# An antibody Fv against an archaeal putative zinc protease domain

Target, a putative ATP-dependent zinc protease domain-containing protein from Archaea: MKKRAKVNGKIIVGLTENVGLLSTNGNRKEVMAKIDTGATKSSIDIGLATKLKLGPVIKSKMVKSAHGNKLRPVIEAEILIAGKKMKTEFTLVDRSHMKYTVLVGVSLLKHGFLVNPSKK

Starting Fv: VH: EVQLVQSGAEVKKPGSSVKVSCKASGGSIRDLVISWVRQAPGQGLEWMGGIGPLYDTVNYAQKFQGRVTITADESTSTAYMELSSLRSEDTAVYYCARLEFDLEKDVKYIASWGQGTLVTVSS VL: NFMLTQPHSVSESPGKTVTISCTRSSGNIDDFRMYWYQQRPGSAPTTVIYRDDARASGVPDRFSGSIDSSSNSASLTISGLKTEDEADYYCQSTPEDSEERVFGGGTKLTVL

Folding the sequences together gives this model.
């Protein structure tokens, strides 16, 4: 039985965590996610989301950059992280250059998690 | 397996536009992520942009921002790349390519390429 | 922005082993994915290696990819060279700050 450390009722996570993504047809895919306290929103690589057919799309967010405005879809999807299942928002981005195809941001971490950078 | 078949060669004048098509067969374009890459004569490969029709996502290389438009038509299972304000240096073979996600390795890669479309820009 | 530098050409005899290098000019290569493509004359490219060392479907196991962190480079190694391996080979990676895909200049492999 795997036991998840807690402090004051909050679950301890490291800088990376194995997370489960549930597609709309019930299939679950486990991937290693980056836990990023420097990011407000969680994100998923578009290719991974396409393969798993994640969704539904609930809105689009305009992101302003030096290269012009870019419309990014926001989906709602279920994630299993450190034993806790949650339905939350993910921004879809091209993360092909990133070591991790899933990023977990502060908006998710606020719901009962503490980050320990030394946790393996 | 999904096959990508591109439109035929084109000759264009400077200042005009070209629209290259890429038809997916053996699967729906909606379920694909398509990249566009070009190759000038005697030169290497250059990424132009890509599209994920399922979520209506489009990305463009900075060099082509403002001149390239990438679209998809699910009813014909066809992706398009349109390049405007053509110049002689836009003479190239234009490829579409299908990206696949390897769930085991958690990585995107190009699984197959179209045959290429030669676009010649001359006066 | 960064560059990927490959040798112009390499040559080797059938049955021997050749290594094609691809050096990343900036950013730690260990933080990025490296890809390799083969292009025969007059043909579209085909994927040989993805995610540094994974072979694409149908690619023989005599093709291998590796990373050398100390030189910030990737290598494509082809053992048991065959005349059919004669082609241009391109490496590809991504920049840290965008979703762009950047190709190396290409290496012409001649099998003599």
């Amino acid at each position: 039985m795997k036991k998840r450390a807690k402090v004051n009722g909050k679950i301890i996570v490291g800088l990376t965590e194995n997370v489960g993504l549930l597609s709309t047809n019930g299939n679950r895919k486990e991937v290693m996610a980056k836990i990023d306290t420097g990011a407000t929103k969680s994100s998923i690589d578009i290719g991974l989301a396409t393969k798993l057919k994640l969704g539904p799309v609930i809105k689009s967010k305009m992101v302003k950059s030096a290269h012009g405005n870019k419309l990014r879809p926001v989906i709602e999807a279920e994630i299993l992280i450190a034993g806790k299942k949650m339905k939350t928002e993910f921004t879809l981005v091209d993360r092909s250059h990133m070591k991790y195809t899933v990023l977990v941001g502060v908006s998710l971490l606020k719901h009962g998690f503490l980050v320990n950078p030394s946790k393996k | 397996e999904v096959q990508l078949v591109q439109s035929g060669a084109e000759v264009k004048k400077p200042g005009s536009s070209v629209k290259v098509s890429c038809k997916a067969s053996g699967g729906s374009i909606r379920d694909l992520v398509i990249s566009w890459v070009r190759q000038a004569p005697g030169q290497g490969l250059e990424w132009m942009g890509g599209i994920g029709p399922l979520y209506d996502t489009v990305n463009y290389a900075q060099k082509f921002q403002g001149r390239v438009t990438i679209t998809a038509d699910e009813s014909t299972s066809t992706a398009y790349m349109e390049l405007s304000s053509l110049r002689s240096e836009d003479t190239a073979v234009y490829y579409c390519a299908r990206l696949e996600f390897d769930l085991e390795k958690d990585v995107k890669y190009i699984a197959s390429w179209g045959q290429g479309t030669l676009v010649t820009v001359s006066s | 922005n960064f560059m990927l530098t490959q040798p112009h050409s390499v040559s080797e005899s059938p049955g021997k082993t050749v290594t094609i290098s691809c050096t990343r000019s900036s950013g730690n290569i260990d933080d990025f994915r490296m890809y390799w493509y083969q292009q025969r004359p007059g043909s579209a490219p085909t994927t040989v290696i993805y995610r540094d060392d994974a072979r694409a479907s149908g690619v023989p196991d005599r093709f291998s990819g590796s990373i050398d962190s100390s030189s910030n480079s990737a290598s494509l190694t082809i053992s048991g060279l065959k005349t059919e391996d004669e082609a241009d080979y391109y490496c590809q990676s991504t920049p840290e700050d965008s979703e762009e895909r950047v190709f190396g200049g290409g290496t012409k492999l001649t099998v003599l």

The site comprised the target's I46–L52 helix, a hydrophobic patch around V57, P73, I75 and L92, the D94–K99 loop, and the basic strand residues K70 and R72. The heavy chain covered the helix and patch, while the light chain met the loop and the basic pair.

Numbering is sequential along each chain rather than by an antibody scheme. All structures and binding changes were computed, not measured. Each trial altered the template, meaning the best design so far.

## The heavy-chain loops and the light-chain rim

Trial 1 combined heavy-chain D106N and K108S, and modelled binding moved upward. Position 106 exchanged packing against target V31 for packing and a hydrogen bond with T101. K108 had formed salt bridges with target D45 and D94, whereas serine only grazed D45, G47 and S96. Burying the lysine may have cost more than its salt bridges repaid, although neither substitution was tested alone. This variant became the template.

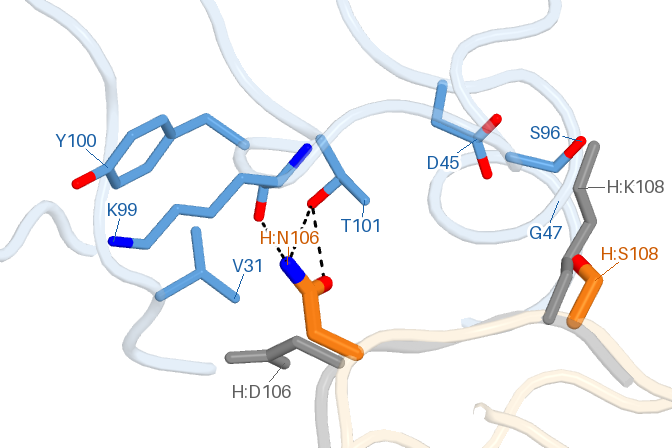
Heavy-chain D106N and K108S near target V31, D45, S96 and T101, with old side chains gray, new ones orange and target residues blue. Each close-up shows one of several predicted models, with close polar atoms joined by dashes; the text counts only contacts that most of the models share.

In trial 2, heavy-chain F101R with light-chain R33K sharply decreased predicted affinity. F101 had rested against target G47, L48, K51 and T101, and R33 had hydrogen-bonded to the backbone of target S96 and M98. The variant could not be placed reliably, so its contacts were unknown. Arginine plausibly suited the surface beside target K51 poorly, and lysine may not have reproduced the backbone bonds. The template stood.

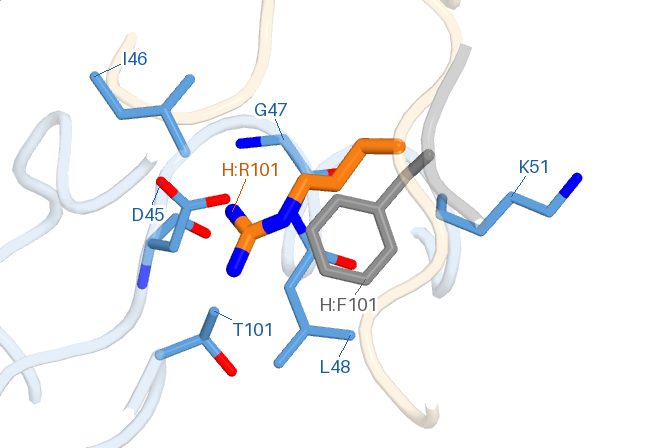
Heavy-chain F101R, laid onto the earlier design's pose, near target G47, L48, K51 and T101.

The trial 3 variant, heavy-chain Y55K with light-chain D97N, was predicted to bind less strongly than the template. Y55 had covered the hydrophobic patch and hydrogen-bonded to the backbone of target A49 and L54. Lysine kept only the contact with V57. Light-chain position 97 went from no steady contact to brushing target M98, so loss of the aromatic ring was the likelier cause. Both substitutions were dropped.

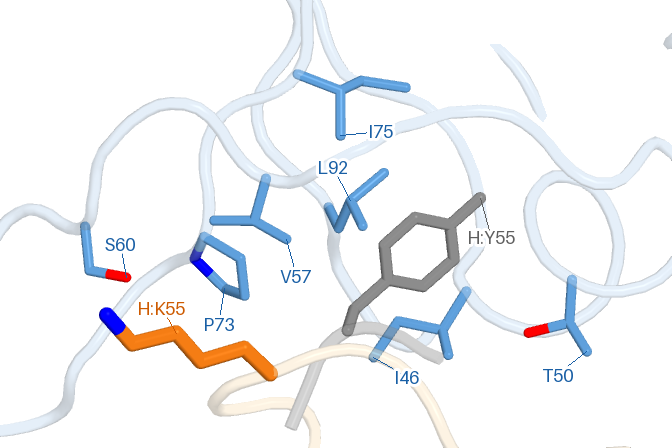
Heavy-chain Y55K near target T50, V57, P73, I75 and L92.

After heavy-chain L103W and light-chain S98D in trial 4, computed affinity was much lower. Tryptophan retained leucine's packing against target K29 and K51, reached L52 and added a backbone hydrogen bond to K29. Aspartate replaced a marginal serine contact with a hydrogen bond to target H67 and a salt bridge to K70. However, heavy-chain V33, Y55 and F101 lost packing against target T50, P73 and T101, respectively. The new contacts may have come at the price of a poorer overall fit, and the pair was discarded.

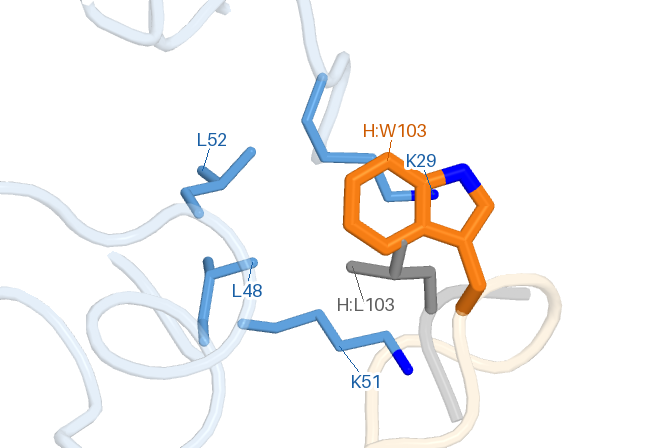
Heavy-chain L103W near target K29, L48, K51 and L52.

Trial 5 paired heavy-chain Y55F with light-chain D31S, and modelled binding hardly moved. Phenylalanine lost the hydrogen bonds to the target backbone but kept the packing, except against P73. Serine gave up a faint contact with target H97. Together with trial 3, this suggested that the ring mattered more than its hydroxyl. The template was unchanged.

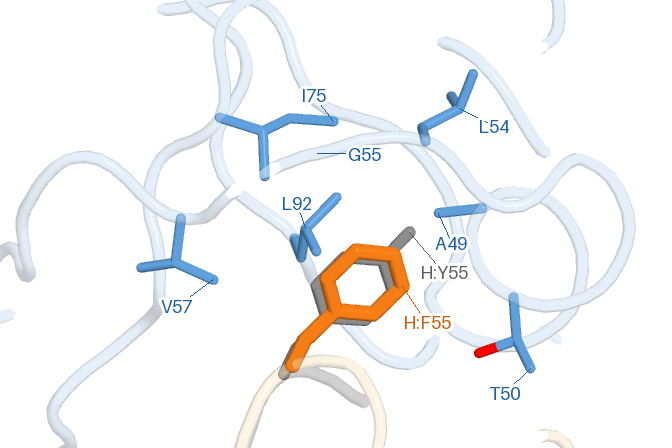
Heavy-chain Y55F near target A49, L54, V57, I75 and L92.

## CDR-L3 and its surroundings

In trial 6, heavy-chain T57A with light-chain R101K increased predicted affinity. Alanine packed against target I46 and P73, as threonine had. Lysine preserved the salt bridge to target D94 and added packing against H97, while light-chain R33 gained a backbone hydrogen bond with that histidine. The smaller side chains may have allowed a closer fit, but their contributions could not be separated. Both were carried forward.

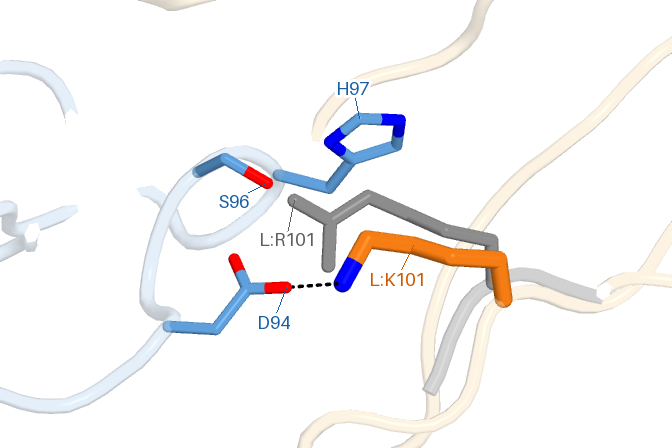
Light-chain R101K near target D94, S96 and H97, with the old binder laid onto the new pose.

The trial 7 variant, light-chain T94L with E96I, was expected to bind less strongly than the template. Leucine packed against target H97 like threonine, and position 96 shifted from grazing target M98 to grazing H97. Nearby, light-chain R33 lost its backbone bond to H97 and Y35 lost its packing there, although F32 gained some. Added hydrophobic bulk may have disturbed the seating of the target loop. Neither substitution was kept.

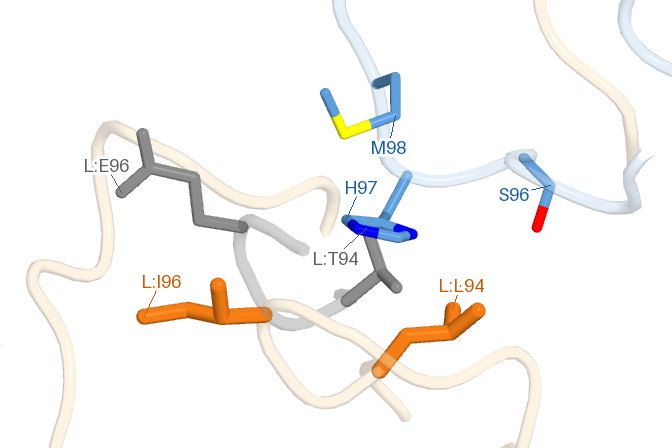
Light-chain T94L and E96I near target S96, H97 and M98.

After light-chain T94G alone in trial 8, computed affinity was higher. Glycine gave up most of threonine's contact with target H97, and the effects spread across the interface: heavy-chain V33 shifted from target T50 to I46, heavy-chain Y55 also reached I46, and heavy-chain L54 met T50. Removing the side chain probably gave CDR-L3 room or flexibility that let the Fv settle better. G94 entered the template.

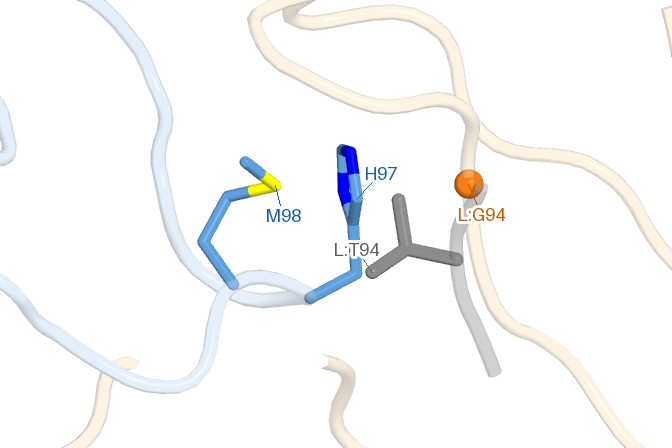
Light-chain T94G near target H97 and M98.

Trial 9 introduced heavy-chain L99Y and light-chain S93Y, and modelled binding moved downward. The first lost a faint contact with target D94, and the second still only brushed H97. Heavy-chain L54 and Y55 lost the helix contacts gained in trial 8. The rings seemed to add bulk without engaging the target, and both were rejected.

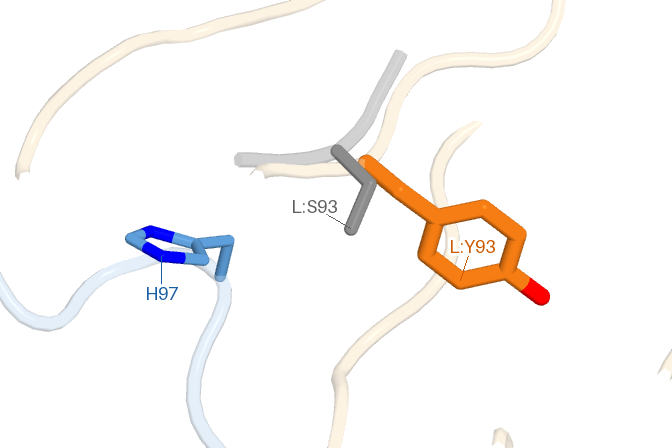
Light-chain S93Y near target H97.

In trial 10, light-chain E100Y did not appreciably alter predicted affinity. A salt bridge to target K70 gave way to packing against H67, apparently a roughly even trade. The template retained glutamate.

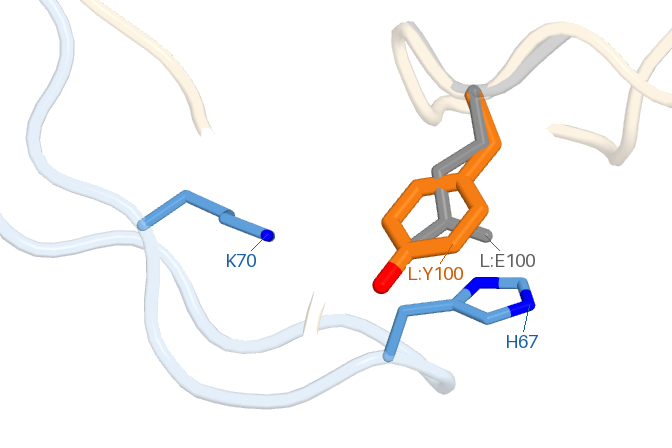
Light-chain E100Y near target H67 and K70.

## Around the target helix and the H97 loop

The trial 11 variant, heavy-chain G52L with L54E, was predicted to bind about as strongly as the template. L52 packed against target I46 and T50, where glycine had scarcely reached I46. E54 replaced packing against T50 with a hydrogen bond. Heavy-chain V33 and Y55 lost contact with target I46 and I75, respectively, perhaps cancelling any gain. The pair was not adopted.

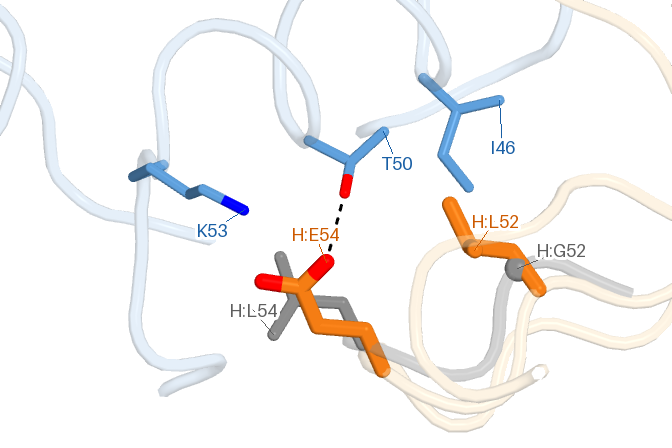
Heavy-chain G52L and L54E near target I46, T50 and K53.

After light-chain F32M and G94Q in trial 12, computed affinity was lower. Methionine lost phenylalanine's packing against target H97 and M98. Glutamine, unlike glycine, hydrogen-bonded to the backbone of target D94, S96, H97 and M98, but heavy-chain Y55 lost contact with target I46 and P73. This fitted a preference for a small residue at light-chain 94, though F32M may have contributed. The template stood.

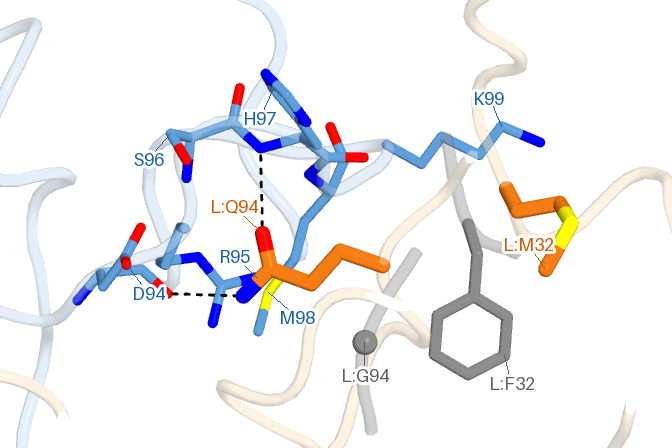
Light-chain F32M and G94Q near the target's D94–K99 loop.

Trial 13 tested heavy-chain L54T, and modelled binding stayed about level. Leucine had packed against target T50, while threonine made no steady contact, implying that this packing contributed little. Leucine was retained.

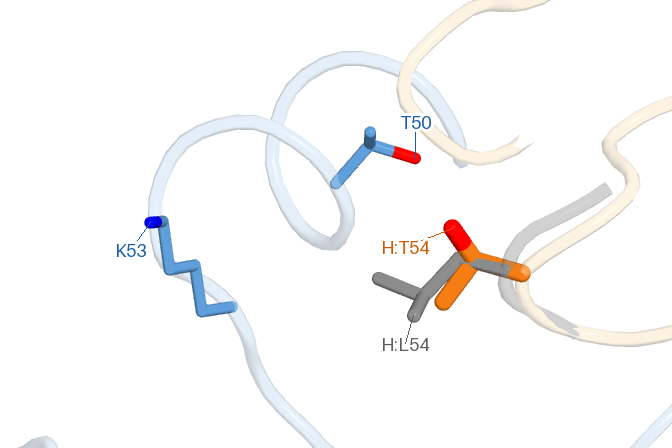
Heavy-chain L54T near target T50 and K53.

In trial 14, heavy-chain V33Y with light-chain F32L left predicted affinity essentially unaltered. Tyrosine packed against target I46, as valine had. Leucine only skimmed target H97 and K99, but light-chain R33 took up packing against M98, possibly compensating for the missing ring. Neither substitution was carried forward.

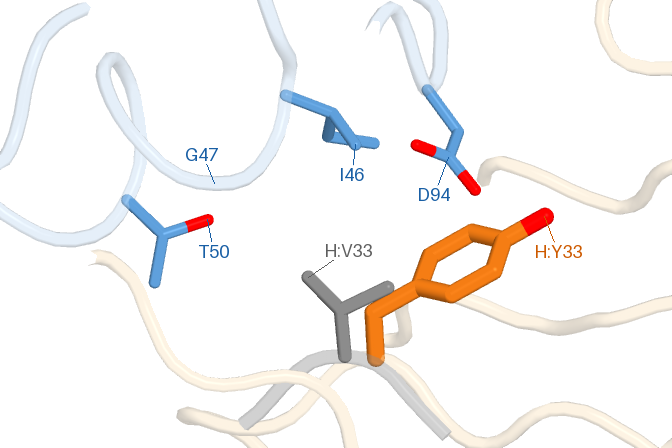
Heavy-chain V33Y near target I46, G47, T50 and D94.

## The interface as a whole

The best design came from trial 8 and was predicted to bind far more strongly than the starting Fv. It carried heavy-chain T57A, D106N and K108S, with light-chain T94G and R101K.

Final Fv: VH: EVQLVQSGAEVKKPGSSVKVSCKASGGSIRDLVISWVRQAPGQGLEWMGGIGPLYDAVNYAQKFQGRVTITADESTSTAYMELSSLRSEDTAVYYCARLEFDLEKNVSYIASWGQGTLVTVSS VL: NFMLTQPHSVSESPGKTVTISCTRSSGNIDDFRMYWYQQRPGSAPTTVIYRDDARASGVPDRFSGSIDSSSNSASLTISGLKTEDEADYYCQSGPEDSEEKVFGGGTKLTVL

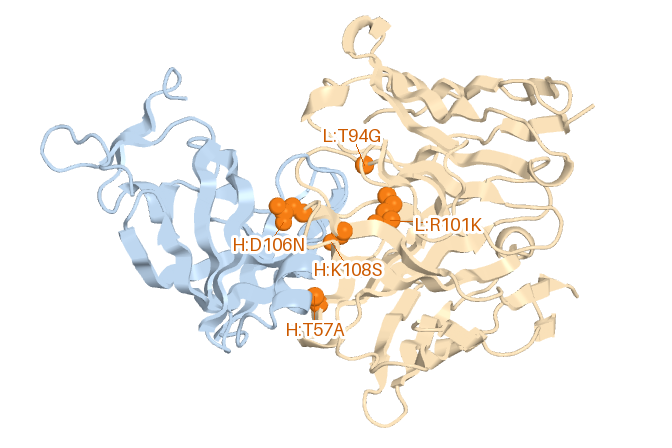
The final complex, with the target pale blue, the binder pale orange and side chains that differ from the start as orange spheres.

On the heavy chain, the predictions favored an aromatic ring at 55 over the target's hydrophobic patch, with F101 and L103 retained against the helix. They also favored alanine at 57 and neutral polar residues at 106 and 108, which in the final design hydrogen-bonded to target K29 and D45. On the light chain, they favored R33 along the target loop's backbone, lysine at 101 opposite target D94, and glycine at 94. Of these preferences, only the glycine was isolated by a single substitution.

Heavy-chain 33, 52 and 54 and light-chain 31, 32 and 100 each tolerated a substitution without predicted gain. The changes to avoid, all inferred from paired substitutions, were positive charge in place of the aromatics at heavy-chain 55 and 101, and extra bulk at heavy-chain 99 and 103 or light-chain 93 and 94, even where that bulk made new contacts.